Student: Let's begin with the two chains. The target is the large ribosomal subunit protein bL9 from the Parcubacteria group, and its sequence is MQVILRKQVEKLGHAGDVKDVSSGYFRNFLFPRGLAHLATAAGLEQAKRMQRDAAYQHAKDQEAFAMFLEALQKEQIVILRKATDEGHLFGSVTEADIVSALAGKGHNLDEKHIHLEAHIKELGTYPVTVIFDDMVTGIISITVERDQSPSQK
Student: The binder is a nanobody, and the starting design reads QVQLQESGGGLVQAGGSLRLSCAASGNLFSFFAYGWYRQAPGKEREFVASITFNGGTDYADSVKGRFTISRDNAKNTVYLQMNSLKPEDTAVYYCAVGLRPGSRSAADAAYWGQGTQVTVSS
Student: How does it sit on the target?

Tutor: Its residues are numbered straight along the chain. In the model, CDR1 lies along a target helix: the binder's N27 hydrogen-bonds to the target's D61, L28 rests against D61, A64 and F65, and F31 and F32 lean on a greasy patch that includes A64, F65 and F68. The backbone of S30 hydrogen-bonds to N108, in a target loop. From CDR2, F53 covers A103, G106, H107 and N108. From CDR3, P101 meets G106, while L99 and Y111 lie against M67. At the framework edge, Q1 pairs backbone to backbone with K60 and touches E63. All of this, the poses and the effects on binding alike, is computed rather than measured, and may be mistaken.

Student: Take R100S, in CDR3. It swaps a long, positively charged side chain for a small polar one. What happens?

Tutor: Predicted binding is far weaker, so the starting design remains the best design so far. R100 makes only a slight contact with the target's E75, and with S100 the model no longer settles on a clear placement. Losing a positive charge near a negative one may hurt, but so faint a contact doesn't really explain so large a drop.

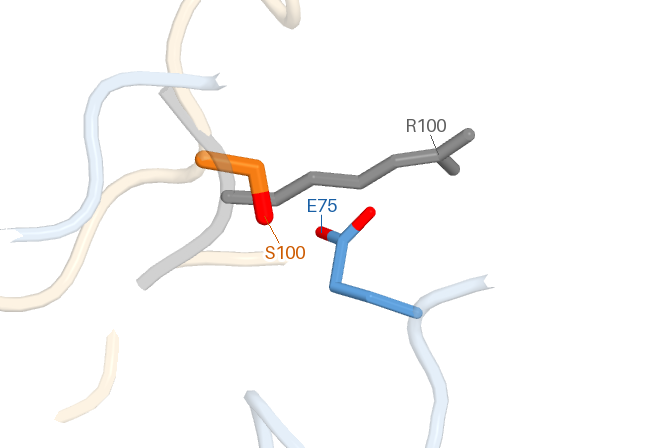
R100S, with the variant laid onto the earlier design's pose: the old side chain is gray, the new one orange and the target's E75 blue. Throughout, dashed lines are the polar contacts of just the one model drawn; the text goes by what most predictions agree on, which may be fewer bonds.

Student: What about G26R, at the start of CDR1? Glycine has no side chain, and arginine has a long, charged one.

Tutor: The modelled interface deteriorates badly, and the mutation is dropped. G26 sits close to the target's Q57 and D61, touching them only lightly. A positive charge might be expected to suit D61, yet R26 has no reliable placement. My inference is that the spot is too tight for so large a side chain.

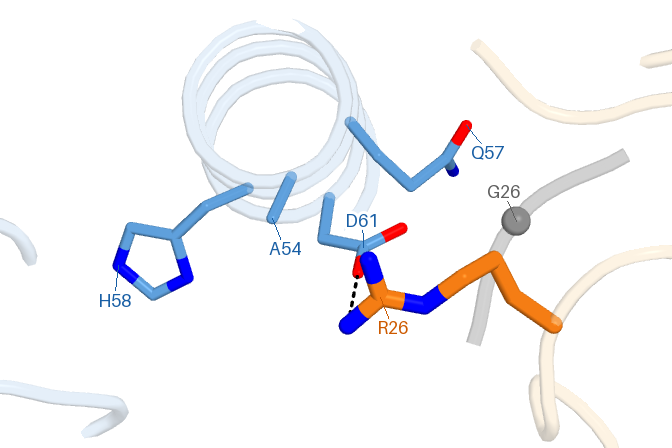
G26R beside the target's Q57 and D61, with A54 and H58 also drawn.

Student: And S30D, also in CDR1, which puts a negative charge where serine was?

Tutor: Predicted affinity falls steeply, so S30 stays. Its backbone hydrogen-bonds to the target's N108, and with D30 the model gives no dependable position. Since the bond comes from the backbone, the loss isn't simply a missing serine side chain. Perhaps there is little room here for anything larger.

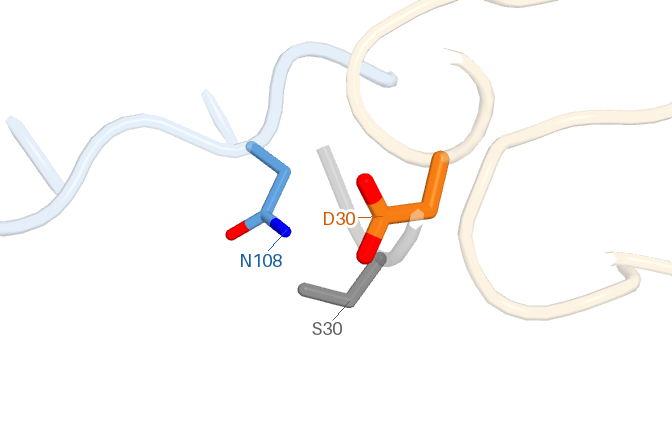
S30D close to the target's N108.

Student: Now G102Y, in CDR3. This one adds a large aromatic side chain where there was none.

Tutor: The modelled interaction gets much stronger, and this becomes the best design so far. G102 has no lasting contact with the target, whereas Y102 lies against K105. The likely reason is that the broad ring gives the lysine's long side chain a surface to rest on.

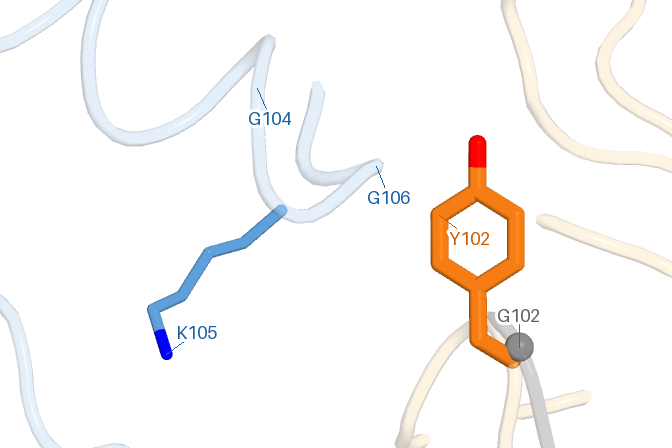
G102Y next to the target's K105, with G104 and G106 also drawn.

Student: On top of Y102, suppose F32S in CDR1 and P101D in CDR3 are made together.

Tutor: That pair makes predicted binding far weaker, and neither mutation is kept. F32 rests on the target's A64 and F68, and P101 on G106 and H107. Neither S32 nor D101 is placed with any certainty. Small polar or charged side chains probably make poor substitutes for greasy ones here, but the pair can't show which mutation costs more.

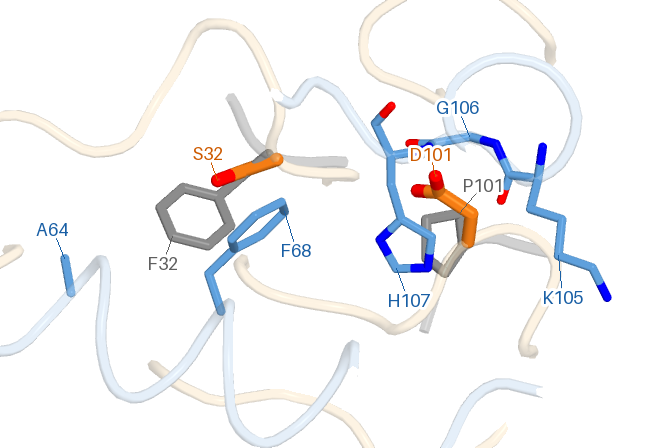
F32S and P101D, with the variant laid onto the earlier design's pose, near the target's A64, F68, K105, G106 and H107.

Student: Let's try F31I with R100S. The first trades an aromatic side chain for a smaller greasy one, and the second is the serine we met before, now in a design that has Y102.

Tutor: Predicted affinity rises, and both mutations are carried forward. F31 sits against the target's F65, while I31 sits against F68, so the position stays greasy. S100 keeps the same faint touch on E75 that R100 had, and Y102 now reaches G106 as well. R100S did badly alone in the starting design, so its effect may depend on its surroundings. The pair doesn't tell us which mutation helps.

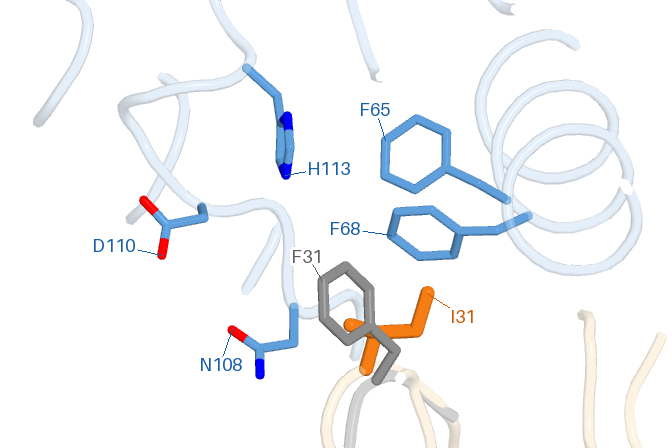
F31I among the target's F65, F68, N108, D110 and H113.

Student: What do T57A in CDR2 and A110R in CDR3 do together?

Tutor: Predicted binding hardly moves, so the best design so far is unchanged. Position 57 has no lasting contact with the target before or after. A110 has none either, and R110 just grazes M67. So slight a contact fits so small an effect.

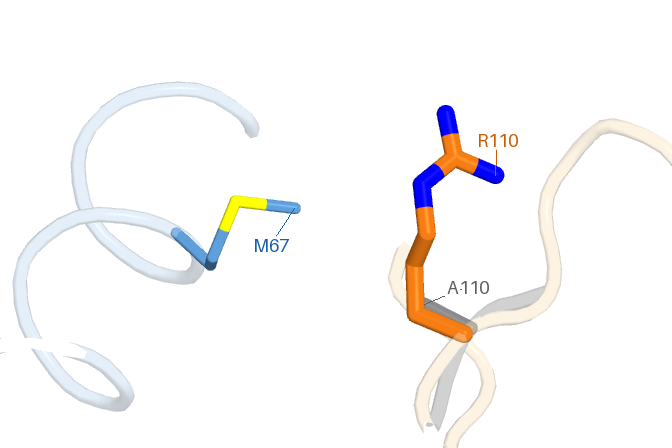
A110R near the target's M67.

Student: And if A110R is paired with D58N instead, which removes a negative charge from CDR2?

Tutor: Again the modelled interaction is about as strong as before, and the pair is not adopted. Position 58 stays clear of the target with either residue. R110 now rests more firmly on M67, yet no gain follows. Perhaps a charged side chain gets little from a greasy methionine.

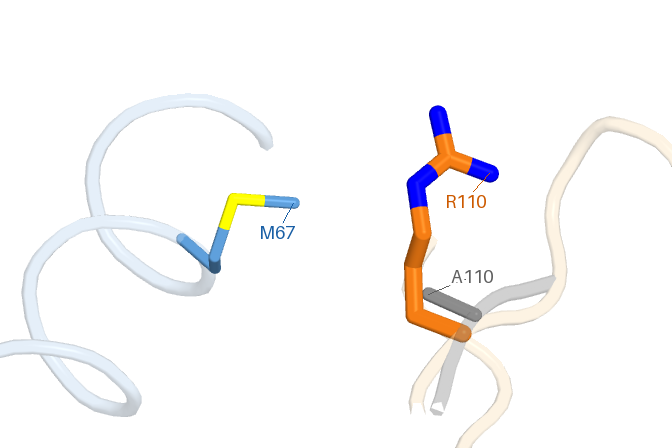
A110R, from the design that also carries D58N, near the target's M67.

Student: D108G, in CDR3, removes a charged side chain altogether. What does that do?

Tutor: The modelled interface deteriorates sharply, and D108 is retained. D108 has no lasting contact with the target, so contacts can't explain the loss. With G108 the model finds no trustworthy placement. The aspartate may matter within the nanobody itself, but that is only an inference.

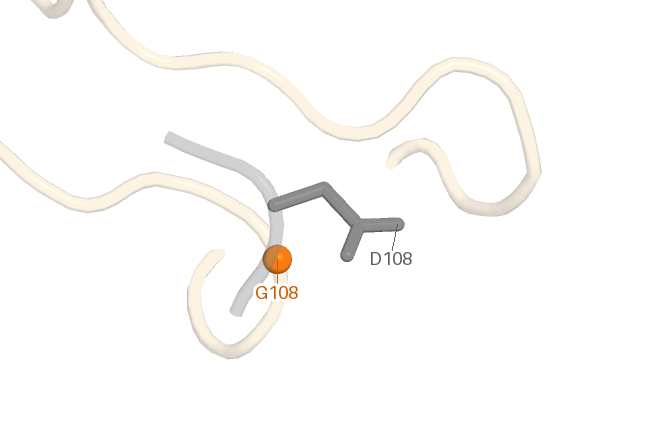
D108G, with the variant laid onto the earlier design's pose and no target residue close enough to be drawn.

Student: Consider T52L in CDR2 with G98L in CDR3, two changes to a larger greasy side chain.

Tutor: The modelled interaction gets stronger, and both leucines join the best design so far. Oddly, neither position has a lasting contact with the target before or after, and Y102 even loses its touch on G106. The contacts don't account for the gain. The leucines may help inside the nanobody, but nothing here tests that or separates the two.

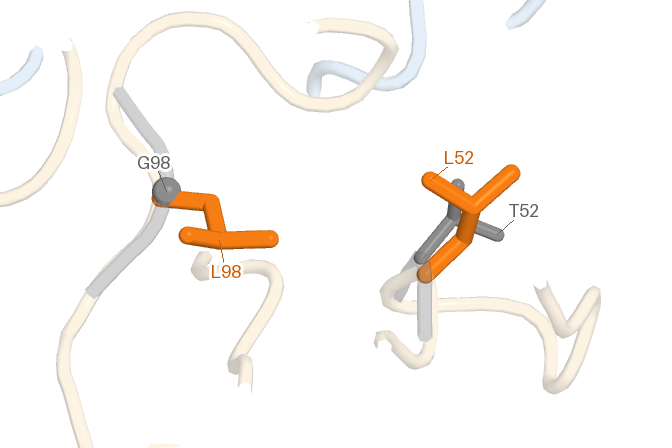
T52L and G98L, with no target residue close enough to be drawn.

Student: What if Y102G takes that tyrosine back to glycine?

Tutor: Predicted binding is weaker, though the fall is smaller than many we've seen, and Y102 stays. The tyrosine's contact with the target's K105 disappears, and glycine has nothing to replace it with. This agrees with the gain seen when the ring was first added.

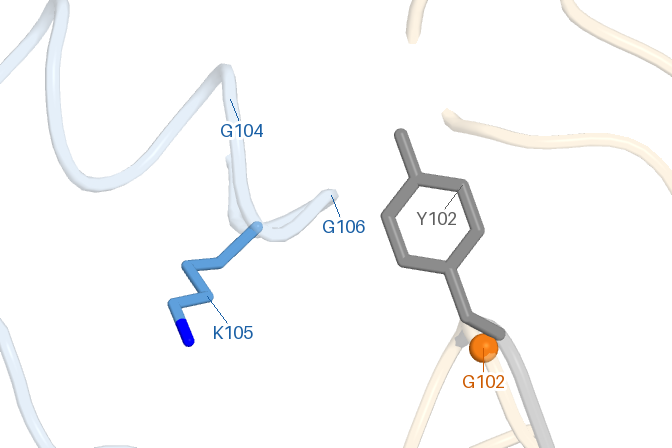
Y102G by the target's K105, with G104 and G106 also drawn.

Student: How about L28Y in CDR1 together with Y102I in CDR3?

Tutor: Predicted affinity drops a great deal, and the pair is rejected. Y28 still touches the target's D61, A64 and F65, and I102 still touches K105. The changes appear nearby: Q1 swaps its backbone pairing with K60 for a backbone hydrogen bond to E63, and N27 loses its backbone hydrogen bond to D61. V2 and F32 gain contact with M67, evidently without making up for it. The bulkier Y28 may push this edge out of place, but the two mutations can't be separated.

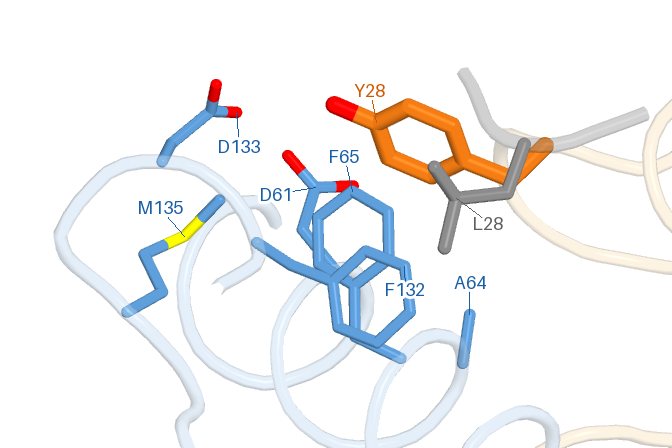
L28Y around the target's D61, A64 and F65, with F132, D133 and M135 also drawn.

Student: F53T, in CDR2, replaces a large aromatic side chain with a small polar one. And that?

Tutor: The modelled interface gets far worse, so F53 is kept. F53 covers the target's A103, G106, H107 and N108, while T53 reaches only N108. Threonine is probably too small to fill the same space, and this time a single mutation carries the whole effect.

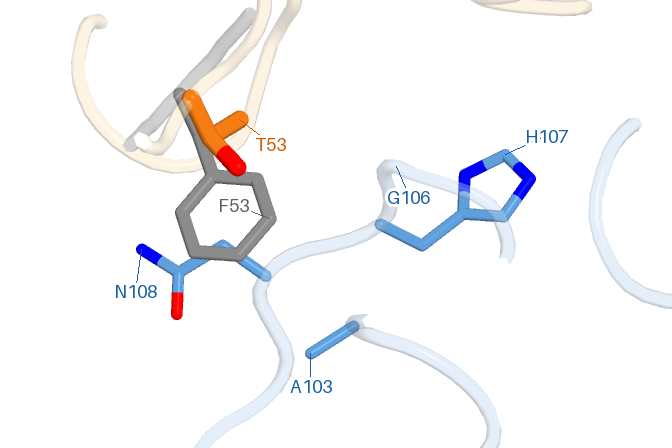
F53T against the target's A103, G106, H107 and N108.

Student: P101V, in CDR3, trades one modest greasy side chain for another.

Tutor: Even so, predicted binding is much weaker, and P101 remains. Proline rests on the target's G106 and H107, whereas V101 makes only faint contact with K105 and G106. Being greasy is apparently not enough here. Proline's own shape seems to matter.

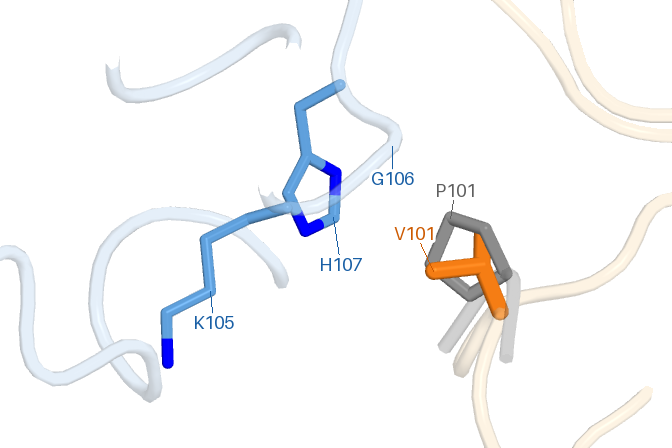
P101V near the target's K105, G106 and H107.

Student: Back in CDR1, what do S30N and F32Q do as a pair?

Tutor: They weaken the modelled interaction severely, and neither is taken up. S30's backbone hydrogen bond to N108 and F32's contact with A64 and F68 are both in doubt, because the model can't place either new residue securely. Glutamine's polar side chain is a likely poor match for that greasy patch, though N30 may share the blame.

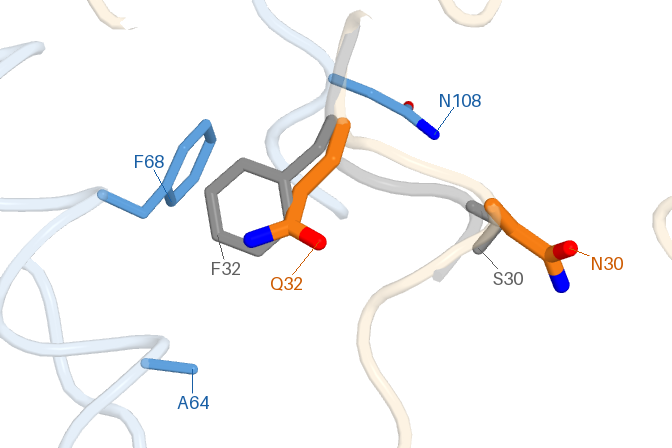
S30N and F32Q, with the variant laid onto the earlier design's pose, near the target's A64, F68 and N108.

Student: L99Y and Y102W, both in CDR3, each bring in a bigger aromatic side chain.

Tutor: Predicted affinity falls heavily, and the best design so far stands. Yet the contacts grow: L99 only brushes the target's M67, A71 and H107, while Y99 lies firmly against M67, F68 and A71. W102 keeps its contact with K105 and adds a side-chain hydrogen bond to that residue's backbone. The listed contacts therefore don't explain the loss. Extra bulk may strain the loop, but that is a guess.

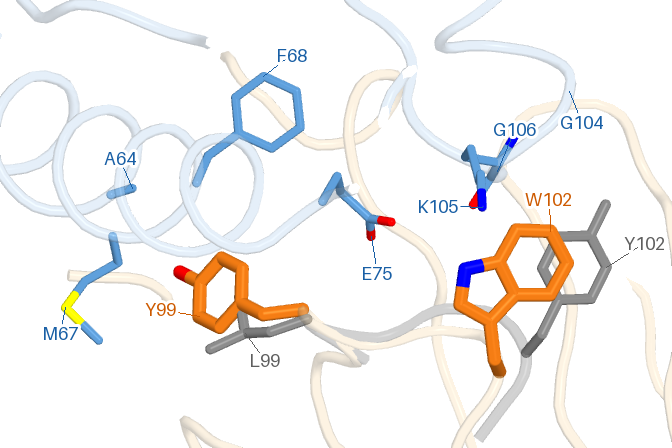
L99Y and Y102W among the target's M67, F68 and K105, with A64, E75, G104 and G106 also drawn.

Student: What about S30L in CDR1 with Y111D in CDR3?

Tutor: The modelled interface is far poorer, and both mutations are discarded. S30 offers its backbone hydrogen bond to N108, and Y111 rests on M67. Neither L30 nor D111 gets a clear position. A negative charge is an unlikely partner for a greasy methionine, but L30 could be equally at fault.

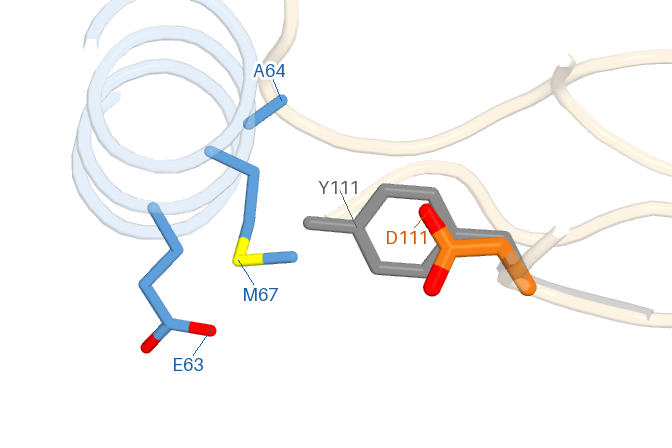
Y111D, with the variant laid onto the earlier design's pose, near the target's E63, A64 and M67.

Student: And N27T in CDR1 with F53Y in CDR2, which are both fairly mild changes?

Tutor: Mild or not, predicted binding is far weaker, and the pair is turned down. T27 keeps both hydrogen bonds to the target's D61 but loses the closer packing against it. Y53 still covers G106, H107 and N108 but no longer A103. The tyrosine's added polar group may sit poorly there, though the pair leaves that open.

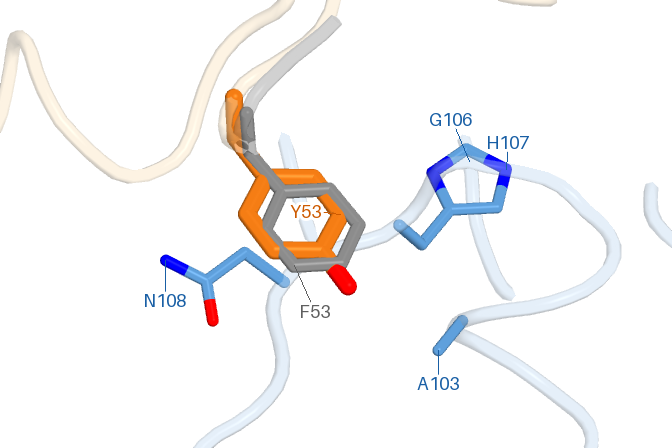
F53Y against the target's A103, G106, H107 and N108.

Student: So which design comes out best overall?

Tutor: The one with F31I, T52L, G98L, R100S and G102Y. Its predicted binding is far stronger than the starting design's, and the model places it with confidence. Its sequence is QVQLQESGGGLVQAGGSLRLSCAASGNLFSIFAYGWYRQAPGKEREFVASILFNGGTDYADSVKGRFTISRDNAKNTVYLQMNSLKPEDTAVYYCAVLLSPYSRSAADAAYWGQGTQVTVSS

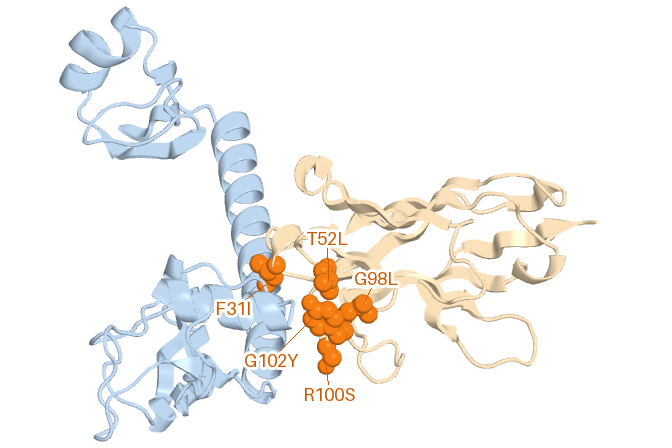
The whole final complex, with the target pale blue, the binder pale orange and the side chains that differ from the start shown as orange spheres.

Student: What does this target want from a binder, then?

Tutor: The predictions favor a greasy surface against the target's A64, F65, M67 and F68, joined to a close fit over A103 and the loop from G106 to N108. The clearest evidence is at F53 and P101, where single mutations to threonine and valine are each very costly: keep the large aromatic at 53 and the proline at 101. Position 102 favors tyrosine over glycine, beside K105. Isoleucine and tryptophan appear there only in losing pairs, so their own effects are unknown.

In CDR1, keep S30 small, since aspartate alone does badly and the pairs with asparagine or leucine do too. F32 looks best left aromatic, Y111 uncharged, and N27 and L28 as they are near D61, but those hints all come from pairs. Position 31 accepts isoleucine. Avoid arginine at G26 and glycine at D108, even though D108 doesn't touch the target. Arginine at 110 brings no gain in either pair. Serine at 100 depends on context, and the leucines at 52 and 98 help as a pair for reasons the contacts don't show. Above all, more contacts don't guarantee stronger predicted binding: fit matters too.